# Substitutions in a minibinder against a Psychromonas UBX domain-containing protein

The target, a UBX domain-containing protein from Psychromonas: MINKKLTPFFLVIMSSVFVSACNDQTTVAGAKDDALSLLETEVFYNQKIRLPEGAKLEVRLEDVSKMDVASELISSATREIKSGPPYALQIAFPSKQIKNSHRYSLRASIKVEGKLYFISTTHIDPFAVGIASPIKIKVDPVGGKG

The starting binder, a helical design of 66 residues: MPDYTEEERRQIRRLSEKYGPNAQKVIEVFAENGNYEFQVRLLRENYEPEDVETFLALIEALRRRQ

Computed backbone of the complex, before any changes:
Amino acid sequence: MINKKLTPFFLVIMSSVFVSACNDQTTVAGAKDDALSLLETEVFYNQKIRLPEGAKLEVRLEDVSKMDVASELISSATREIKSGPPYALQIAFPSKQIKNSHRYSLRASIKVEGKLYFISTTHIDPFAVGIASPIKIKVDPVGGKG
Amino acid sequence: MPDYTEEERRQIRRLSEKYGPNAQKVIEVFAENGNYEFQVRLLRENYEPEDVETFLALIEALRRRQ
Repeated sequence: MINKKLTPFFLVIMSSVFVSACNDQTTVAGAKDDALSLLETEVFYNQKIRLPEGAKLEVRLEDVSKMDVASELISSATREIKSGPPYALQIAFPSKQIKNSHRYSLRASIKVEGKLYFISTTHIDPFAVGIASPIKIKVDPVGGKG
Repeated sequence: MPDYTEEERRQIRRLSEKYGPNAQKVIEVFAENGNYEFQVRLLRENYEPEDVETFLALIEALRRRQ
């Protein structure tokens, strides 16, 4: 008497998996005119150089769209340097300052009492497709002497 | 983790609903990593005066807690 037959297959419809697409749309900060945006940067140099006390890091987000005009500053951040690299620094800016037809660059520098010790020399488009976060920014010594 | 007062949490929530999920982090970034005079101009040029005053009050409160 044990051969019990078909158990009715109750189809528990688990519709919980389908909602992901909507969440992606609501998290796109660039879609809001008034939203705020963040870039995570990591500034580094490869030289074994100890910076003097009072060293400050600056990272600048610049609009570089116009070739014959100085770049325009969109946002910047600064911090004190108290250890060896790498240095984390986040940059905040209004999302509406970023225009699709414009070109942008991240630049970094290290100064000690106003004197420039390190600068970045490579163009970094922080909005490039596939760019990693944090955005790594290499800086090199001014003058390049080894 | 900043230890916000009840009123500060309410204002952060209001700004986040209006300006998106980064509002709290932006306040913290501005308080910590600062060309403050530039940040004041940046906010004033882009946002409504009442909200700018709220942002700045929160930023200044965090700076004092350093």

The site spans target strand residues L36 to L38, I74 to S76, T78, R79, L89, Q90, A92 and P94, plus loop residues D33 to A35. All structures and binding changes here come from computation, not experiment. Each step alters the template, meaning the best design so far.

## Step 1: L42->G

Q: Binder L42, in helix 3, rests against target P94. Does L42->G make a better or a worse binder?

A: A worse one, by prediction. Glycine only grazes P94, and binder N46 loses target K96. Removing the side chain probably leaves a hydrophobic gap and loosens the helix.

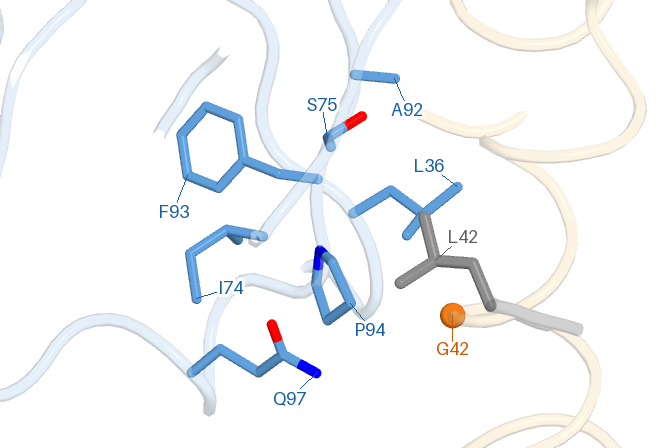
L42->G, with the old side chain gray, the new residue orange, and target residues including L36, S75 and P94 blue. These views use one predicted model apiece and draw its polar contacts as dashes; the text goes by what most predictions agree on, which may be fewer bonds.

## Step 2: V26->I

Q: Binder V26, in helix 2, touches target L36, L38 and A92. Should V26->I go into affinity maturation?

A: Yes; it is predicted to boost binding and joins the template. Isoleucine keeps both leucines but leaves A92. The pose shifts, and binder N22 and N35 gain backbone hydrogen bonds to target D34 and T78, respectively. The extra carbon may seat the helix better.

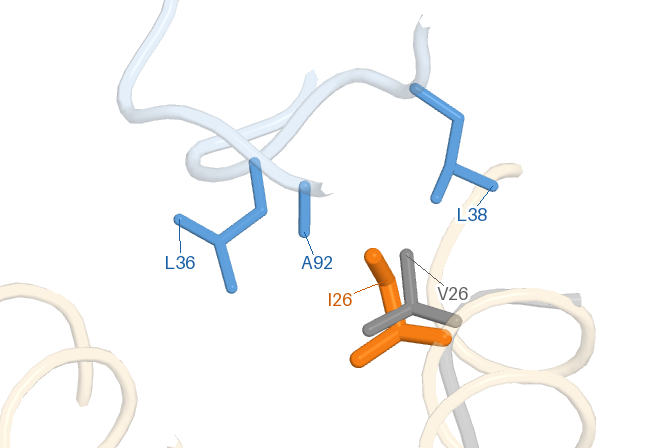
V26->I beside target L36, L38 and A92, with the old binder laid onto the new pose.

## Step 3: E53->M

Q: Binder E53, in helix 4, has no steady target contact. How does E53->M look for binding?

A: Unremarkable, with predicted binding about unchanged. The pose shifts, but methionine finds no lasting partner either.

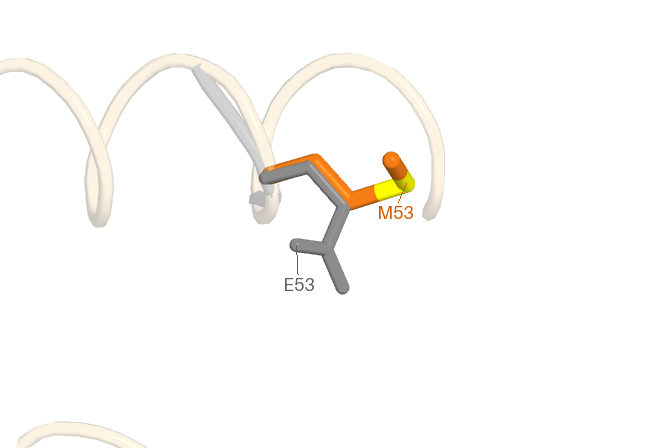
E53->M, with the old binder laid onto the new pose and no target residue near enough to draw.

## Step 4: E53->Y

Q: Is complex formation favored or disfavored by E53->Y, at the same unengaged binder position?

A: Neither, in the model. The ring makes no stable contact, and binder N33 parts from target L89 at no evident cost.

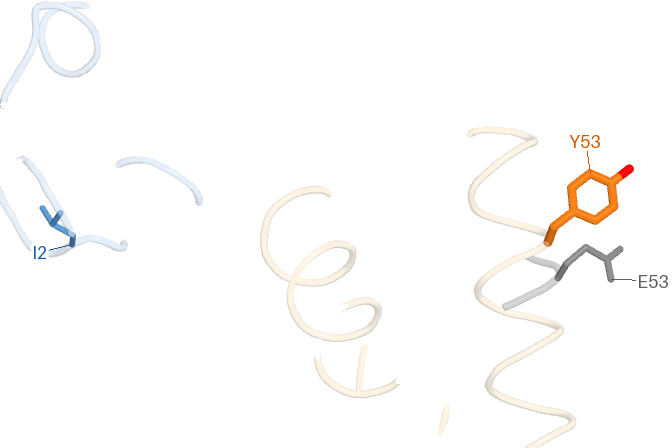
E53->Y, shown with target I2.

## Step 5: E48->D

Q: Binder loop residue E48 lies against target K5. Evaluate E48->D: better binder, worse binder, or equivalent?

A: Equivalent, as computed, so E48 stays. The shorter acid loses K5, suggesting that this contact contributes little.

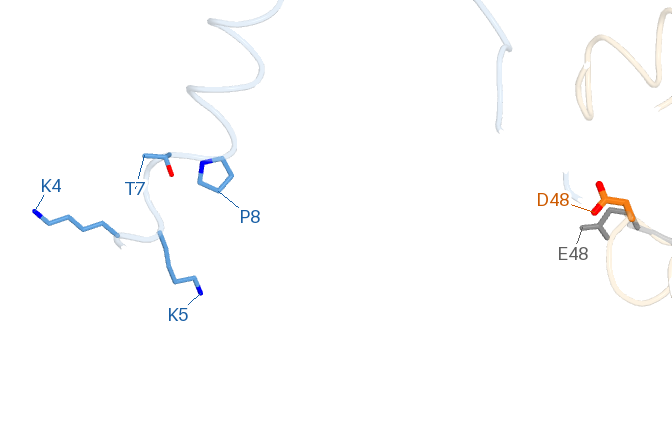
E48->D near target K4, K5, T7 and P8.

## Step 6: E53->V

Q: Binder E53 still holds nothing on the target. Does E53->V make a better or a worse binder?

A: Neither; predicted binding stays comparable. Valine also remains unengaged, and binder N33 again leaves target L89.

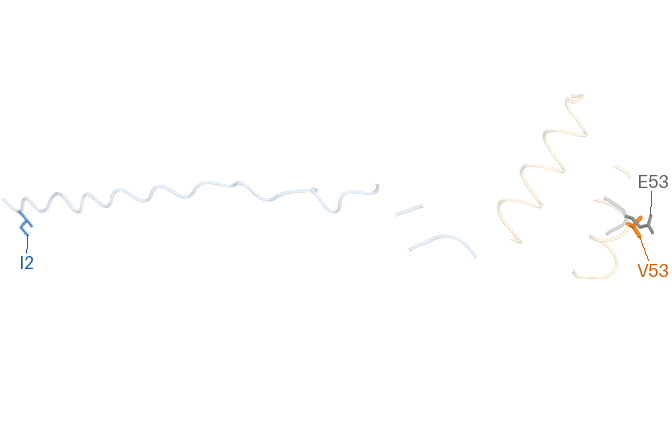
E53->V, shown with target I2.

## Step 7: E53->K

Q: Should E53->K, which reverses the charge of this noncontacting binder residue, go into affinity maturation?

A: Optional; modelled binding seems unaffected, and the template keeps E53. The pose shifts without lysine engaging the target. This position probably lies outside the working interface.

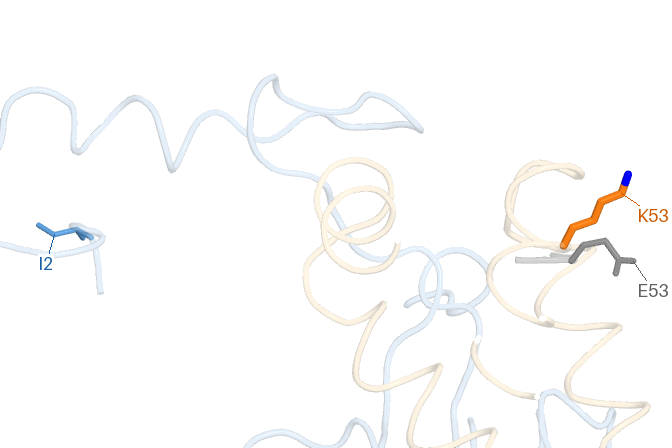
E53->K, shown with target I2.

## Step 8: F38->E

Q: Binder F38, in helix 3, leans on target L73 and S75. How does F38->E look for binding?

A: Promising: predicted binding improves, and E38 enters the template. Glutamate gives up L73, keeps S75 and hydrogen-bonds to the target backbone at S76. Binder R41 also bonds to target I74's backbone, while binder L42 gains target S75 and binder N46 regains target P94. This strand apparently has backbone groups available for bonding, which a phenyl ring cannot satisfy.

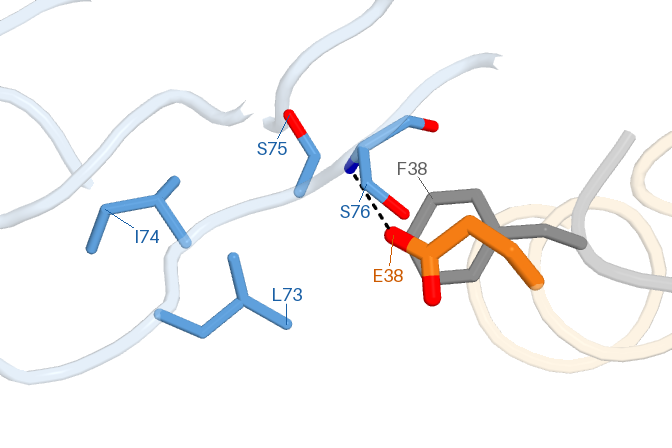
F38->E beside target L73, I74, S75 and S76.

## Step 9: A23->L

Q: Binder A23, in helix 2, makes no lasting target contact. Is complex formation favored or disfavored by A23->L?

A: Disfavored, in the prediction. Leucine gains no partner, binder N22 loses its bond to target L36's backbone, and binder P21 and L42 leave target D34 and P94. The added bulk may disturb the binder's own packing.

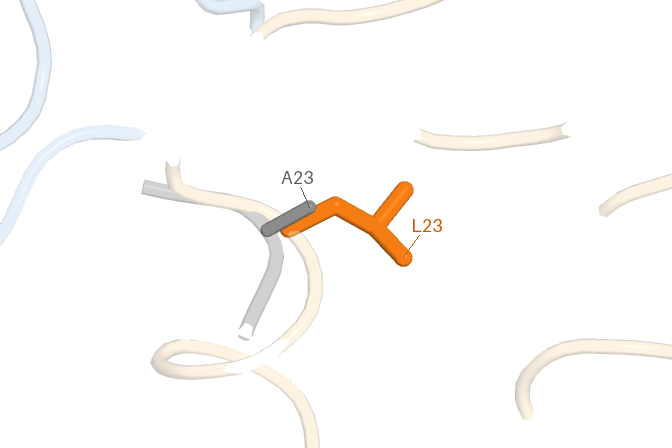
A23->L, with no target residue close enough to draw.

## Step 10: E38->L

Q: Binder E38 touches target S75 and bonds to the S76 backbone. Evaluate E38->L: better, worse, or equivalent?

A: Worse, as computed. Leucine touches both serines but cannot form the hydrogen bond, and binder L42 and N46 lose target S75 and P94. Nonpolar contact seems a poor replacement for that bond.

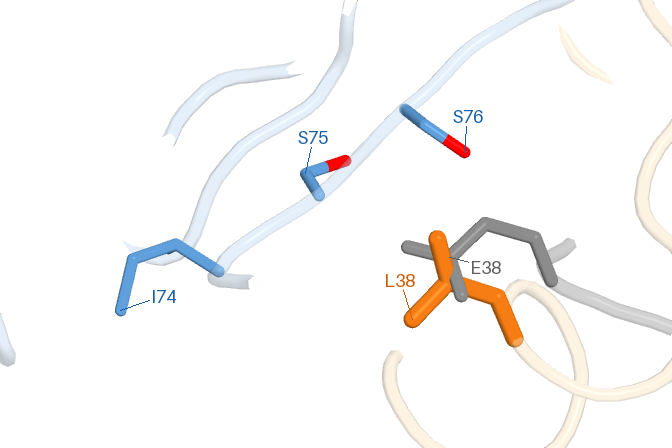
E38->L beside target I74, S75 and S76.

## Step 11: N46->D

Q: Binder N46, in helix 3, sits against target L36 and P94. Does N46->D make a better or a worse binder?

A: A worse binder is predicted. Aspartate only brushes target A35 and P94, although binder E45 gains a hydrogen bond to target Q97. A charge is probably unwelcome beside this nonpolar patch.

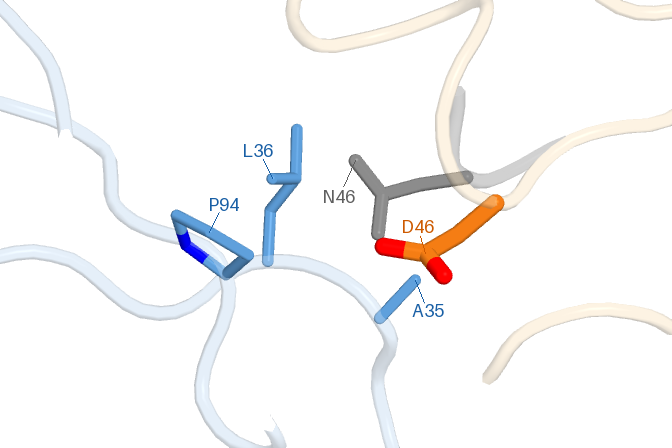
N46->D near target A35, L36 and P94.

## Step 12: N46->R

Q: Should N46->R, replacing the binder amide that meets target L36 and P94, go into affinity maturation?

A: No; it is predicted to undermine binding severely. Arginine touches target A35 and P94 but loses L36, and binder L42 comes off P94. Both its charge and its length may suit this spot badly.

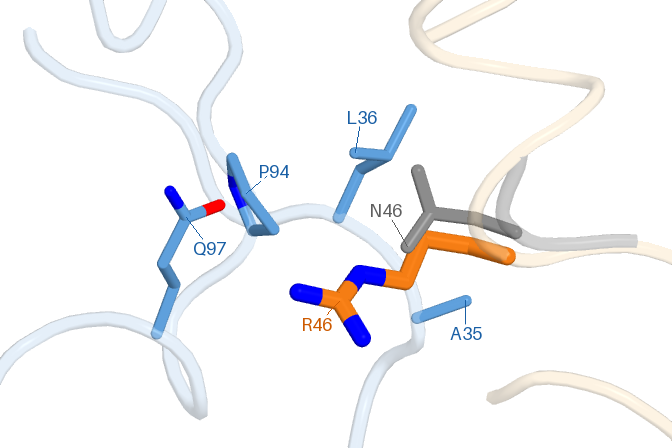
N46->R near target A35, L36, P94 and Q97.

## Step 13: I26->G

Q: Binder I26 presses on target L36 and L38. How does I26->G look for binding?

A: Very poor; predicted binding deteriorates sharply. Glycine scarcely reaches those leucines or A92, and binder L42 and N46 also lose target L36. The order of glycine, valine and isoleucine suggests that hydrophobic bulk here anchors the interface, though glycine may also weaken the helix.

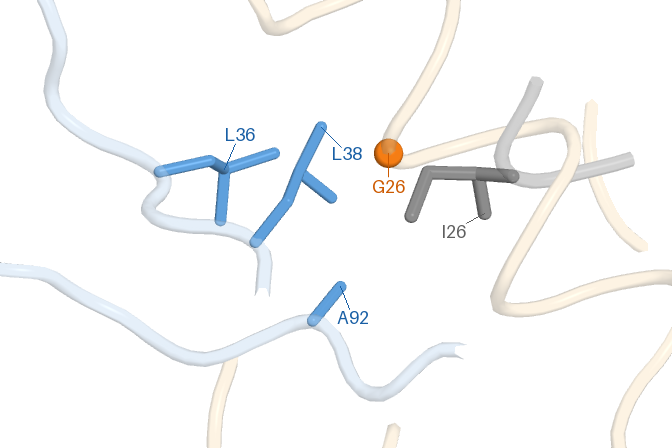
I26->G beside target L36, L38 and A92.

## Step 14: N46->F

Q: Binder N46 contacts target L36 and P94. Is complex formation favored or disfavored by N46->F?

A: Disfavored, in the model. Phenylalanine keeps both contacts and adds target Q97, but binder L42 loses P94, as it does with arginine. A large side chain here may crowd out its neighbor.

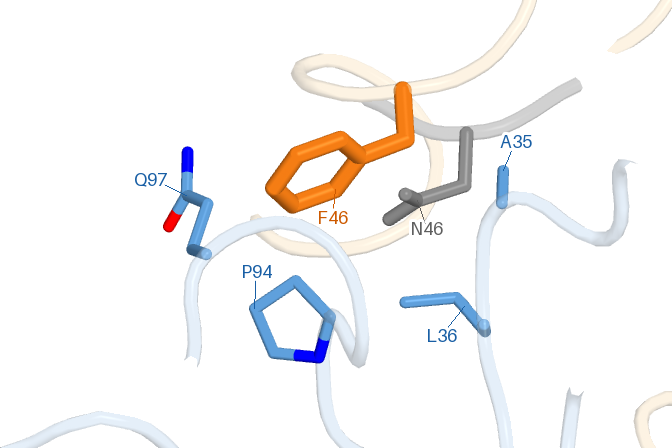
N46->F near target A35, L36, P94 and Q97.

## Step 15: E38->D

Q: Binder E38 lies along target S75 and bonds to the S76 backbone. Evaluate E38->D: better, worse, or equivalent?

A: Worse, by prediction. Aspartate still hydrogen-bonds to S76 but loses S75, and binder N46 leaves target P94. Charge alone appears insufficient without glutamate's reach.

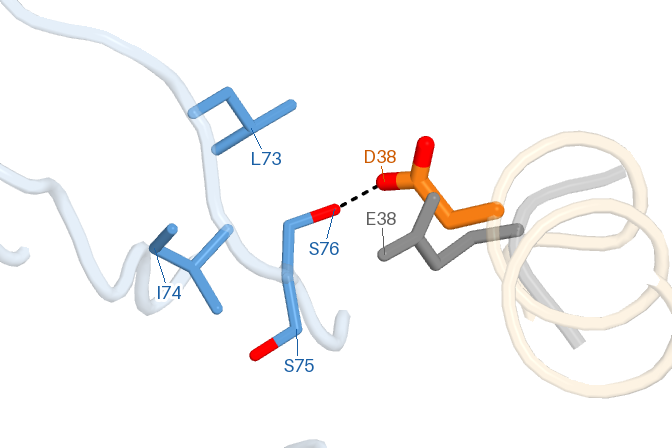
E38->D beside target L73, I74, S75 and S76.

## Step 16: P21->V

Q: Binder P21, in the loop before helix 2, touches target D34. Does P21->V make a better or a worse binder?

A: A far worse binder is predicted. No reliable bound arrangement emerges, so contacts cannot explain the result. Proline's rigidity may help shape the loop.

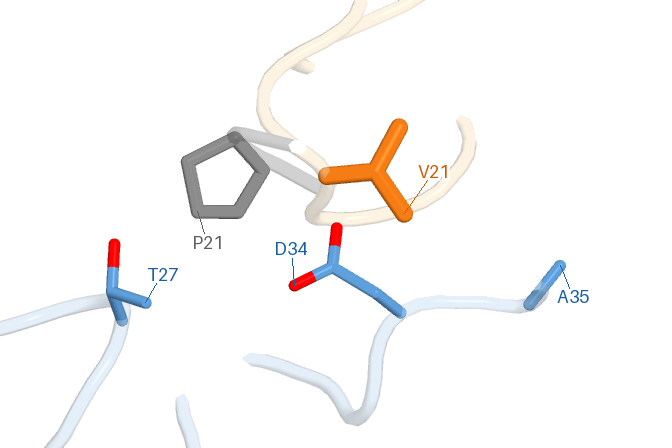
P21->V laid onto the earlier design's pose, with target T27, D34 and A35.

## Step 17: G20->V

Q: Binder loop residue G20 just grazes target D34. Should G20->V go into affinity maturation?

A: No; it is expected to undermine binding. Valine makes no steady contact, and binder N22 loses its packing and backbone bond with D34, although binder K25 gains a salt bridge to target E40. The turn may need backbone angles that glycine adopts more easily.

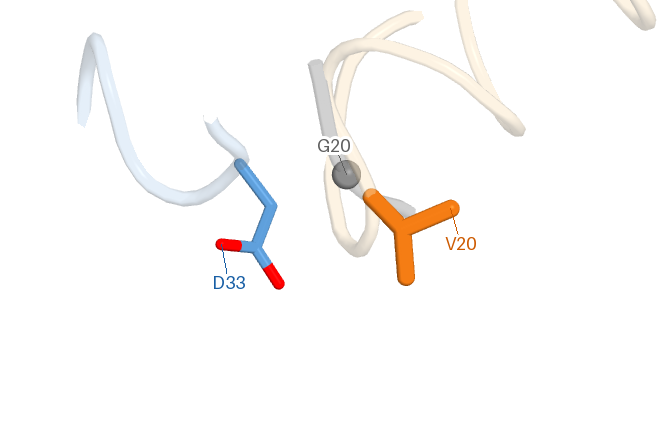
G20->V near target D33, with the old binder laid onto the new pose.

## What this target wants from a binder

The best design carries V26->I and F38->E and is predicted to bind far better than the start: MPDYTEEERRQIRRLSEKYGPNAQKIIEVFAENGNYEEQVRLLRENYEPEDVETFLALIEALRRRQ

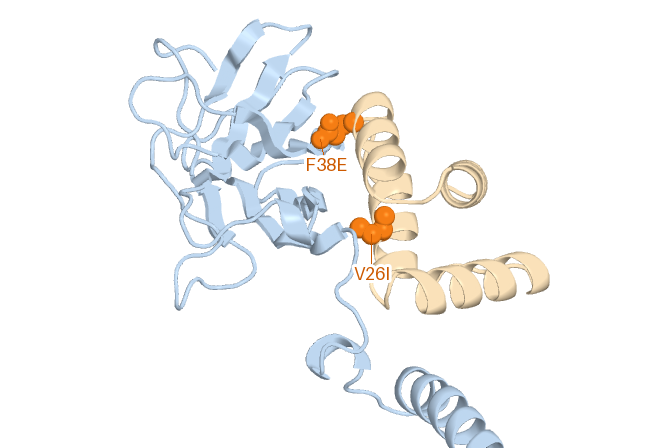
The final complex, with the target pale blue, the binder pale orange and the changed side chains as orange spheres.

The predictions favor a hydrophobic center with hydrogen bonds around it. Target L36, L38 and P94 are covered by binder I26, V29, L42, N46 and Y47. Among the residues tried, isoleucine serves best at 26, leucine beats glycine at 42, and compact, neutral asparagine beats charged or bulky replacements at 46.

At the rim, the predictions favor glutamate at binder position 38, long and polar enough to lie along target S75 and bond to the S76 backbone. They also favor keeping binder G20, P21 and a small A23, which probably position N22 against target D34 and L36.

The changes to avoid, by prediction, are glycine in the hydrophobic center, a nonpolar or shorter residue at 38, charge or bulk at 46, and branched side chains at 20, 21 or 23. The substitutions tried at binder positions 48 and 53 make little predicted difference.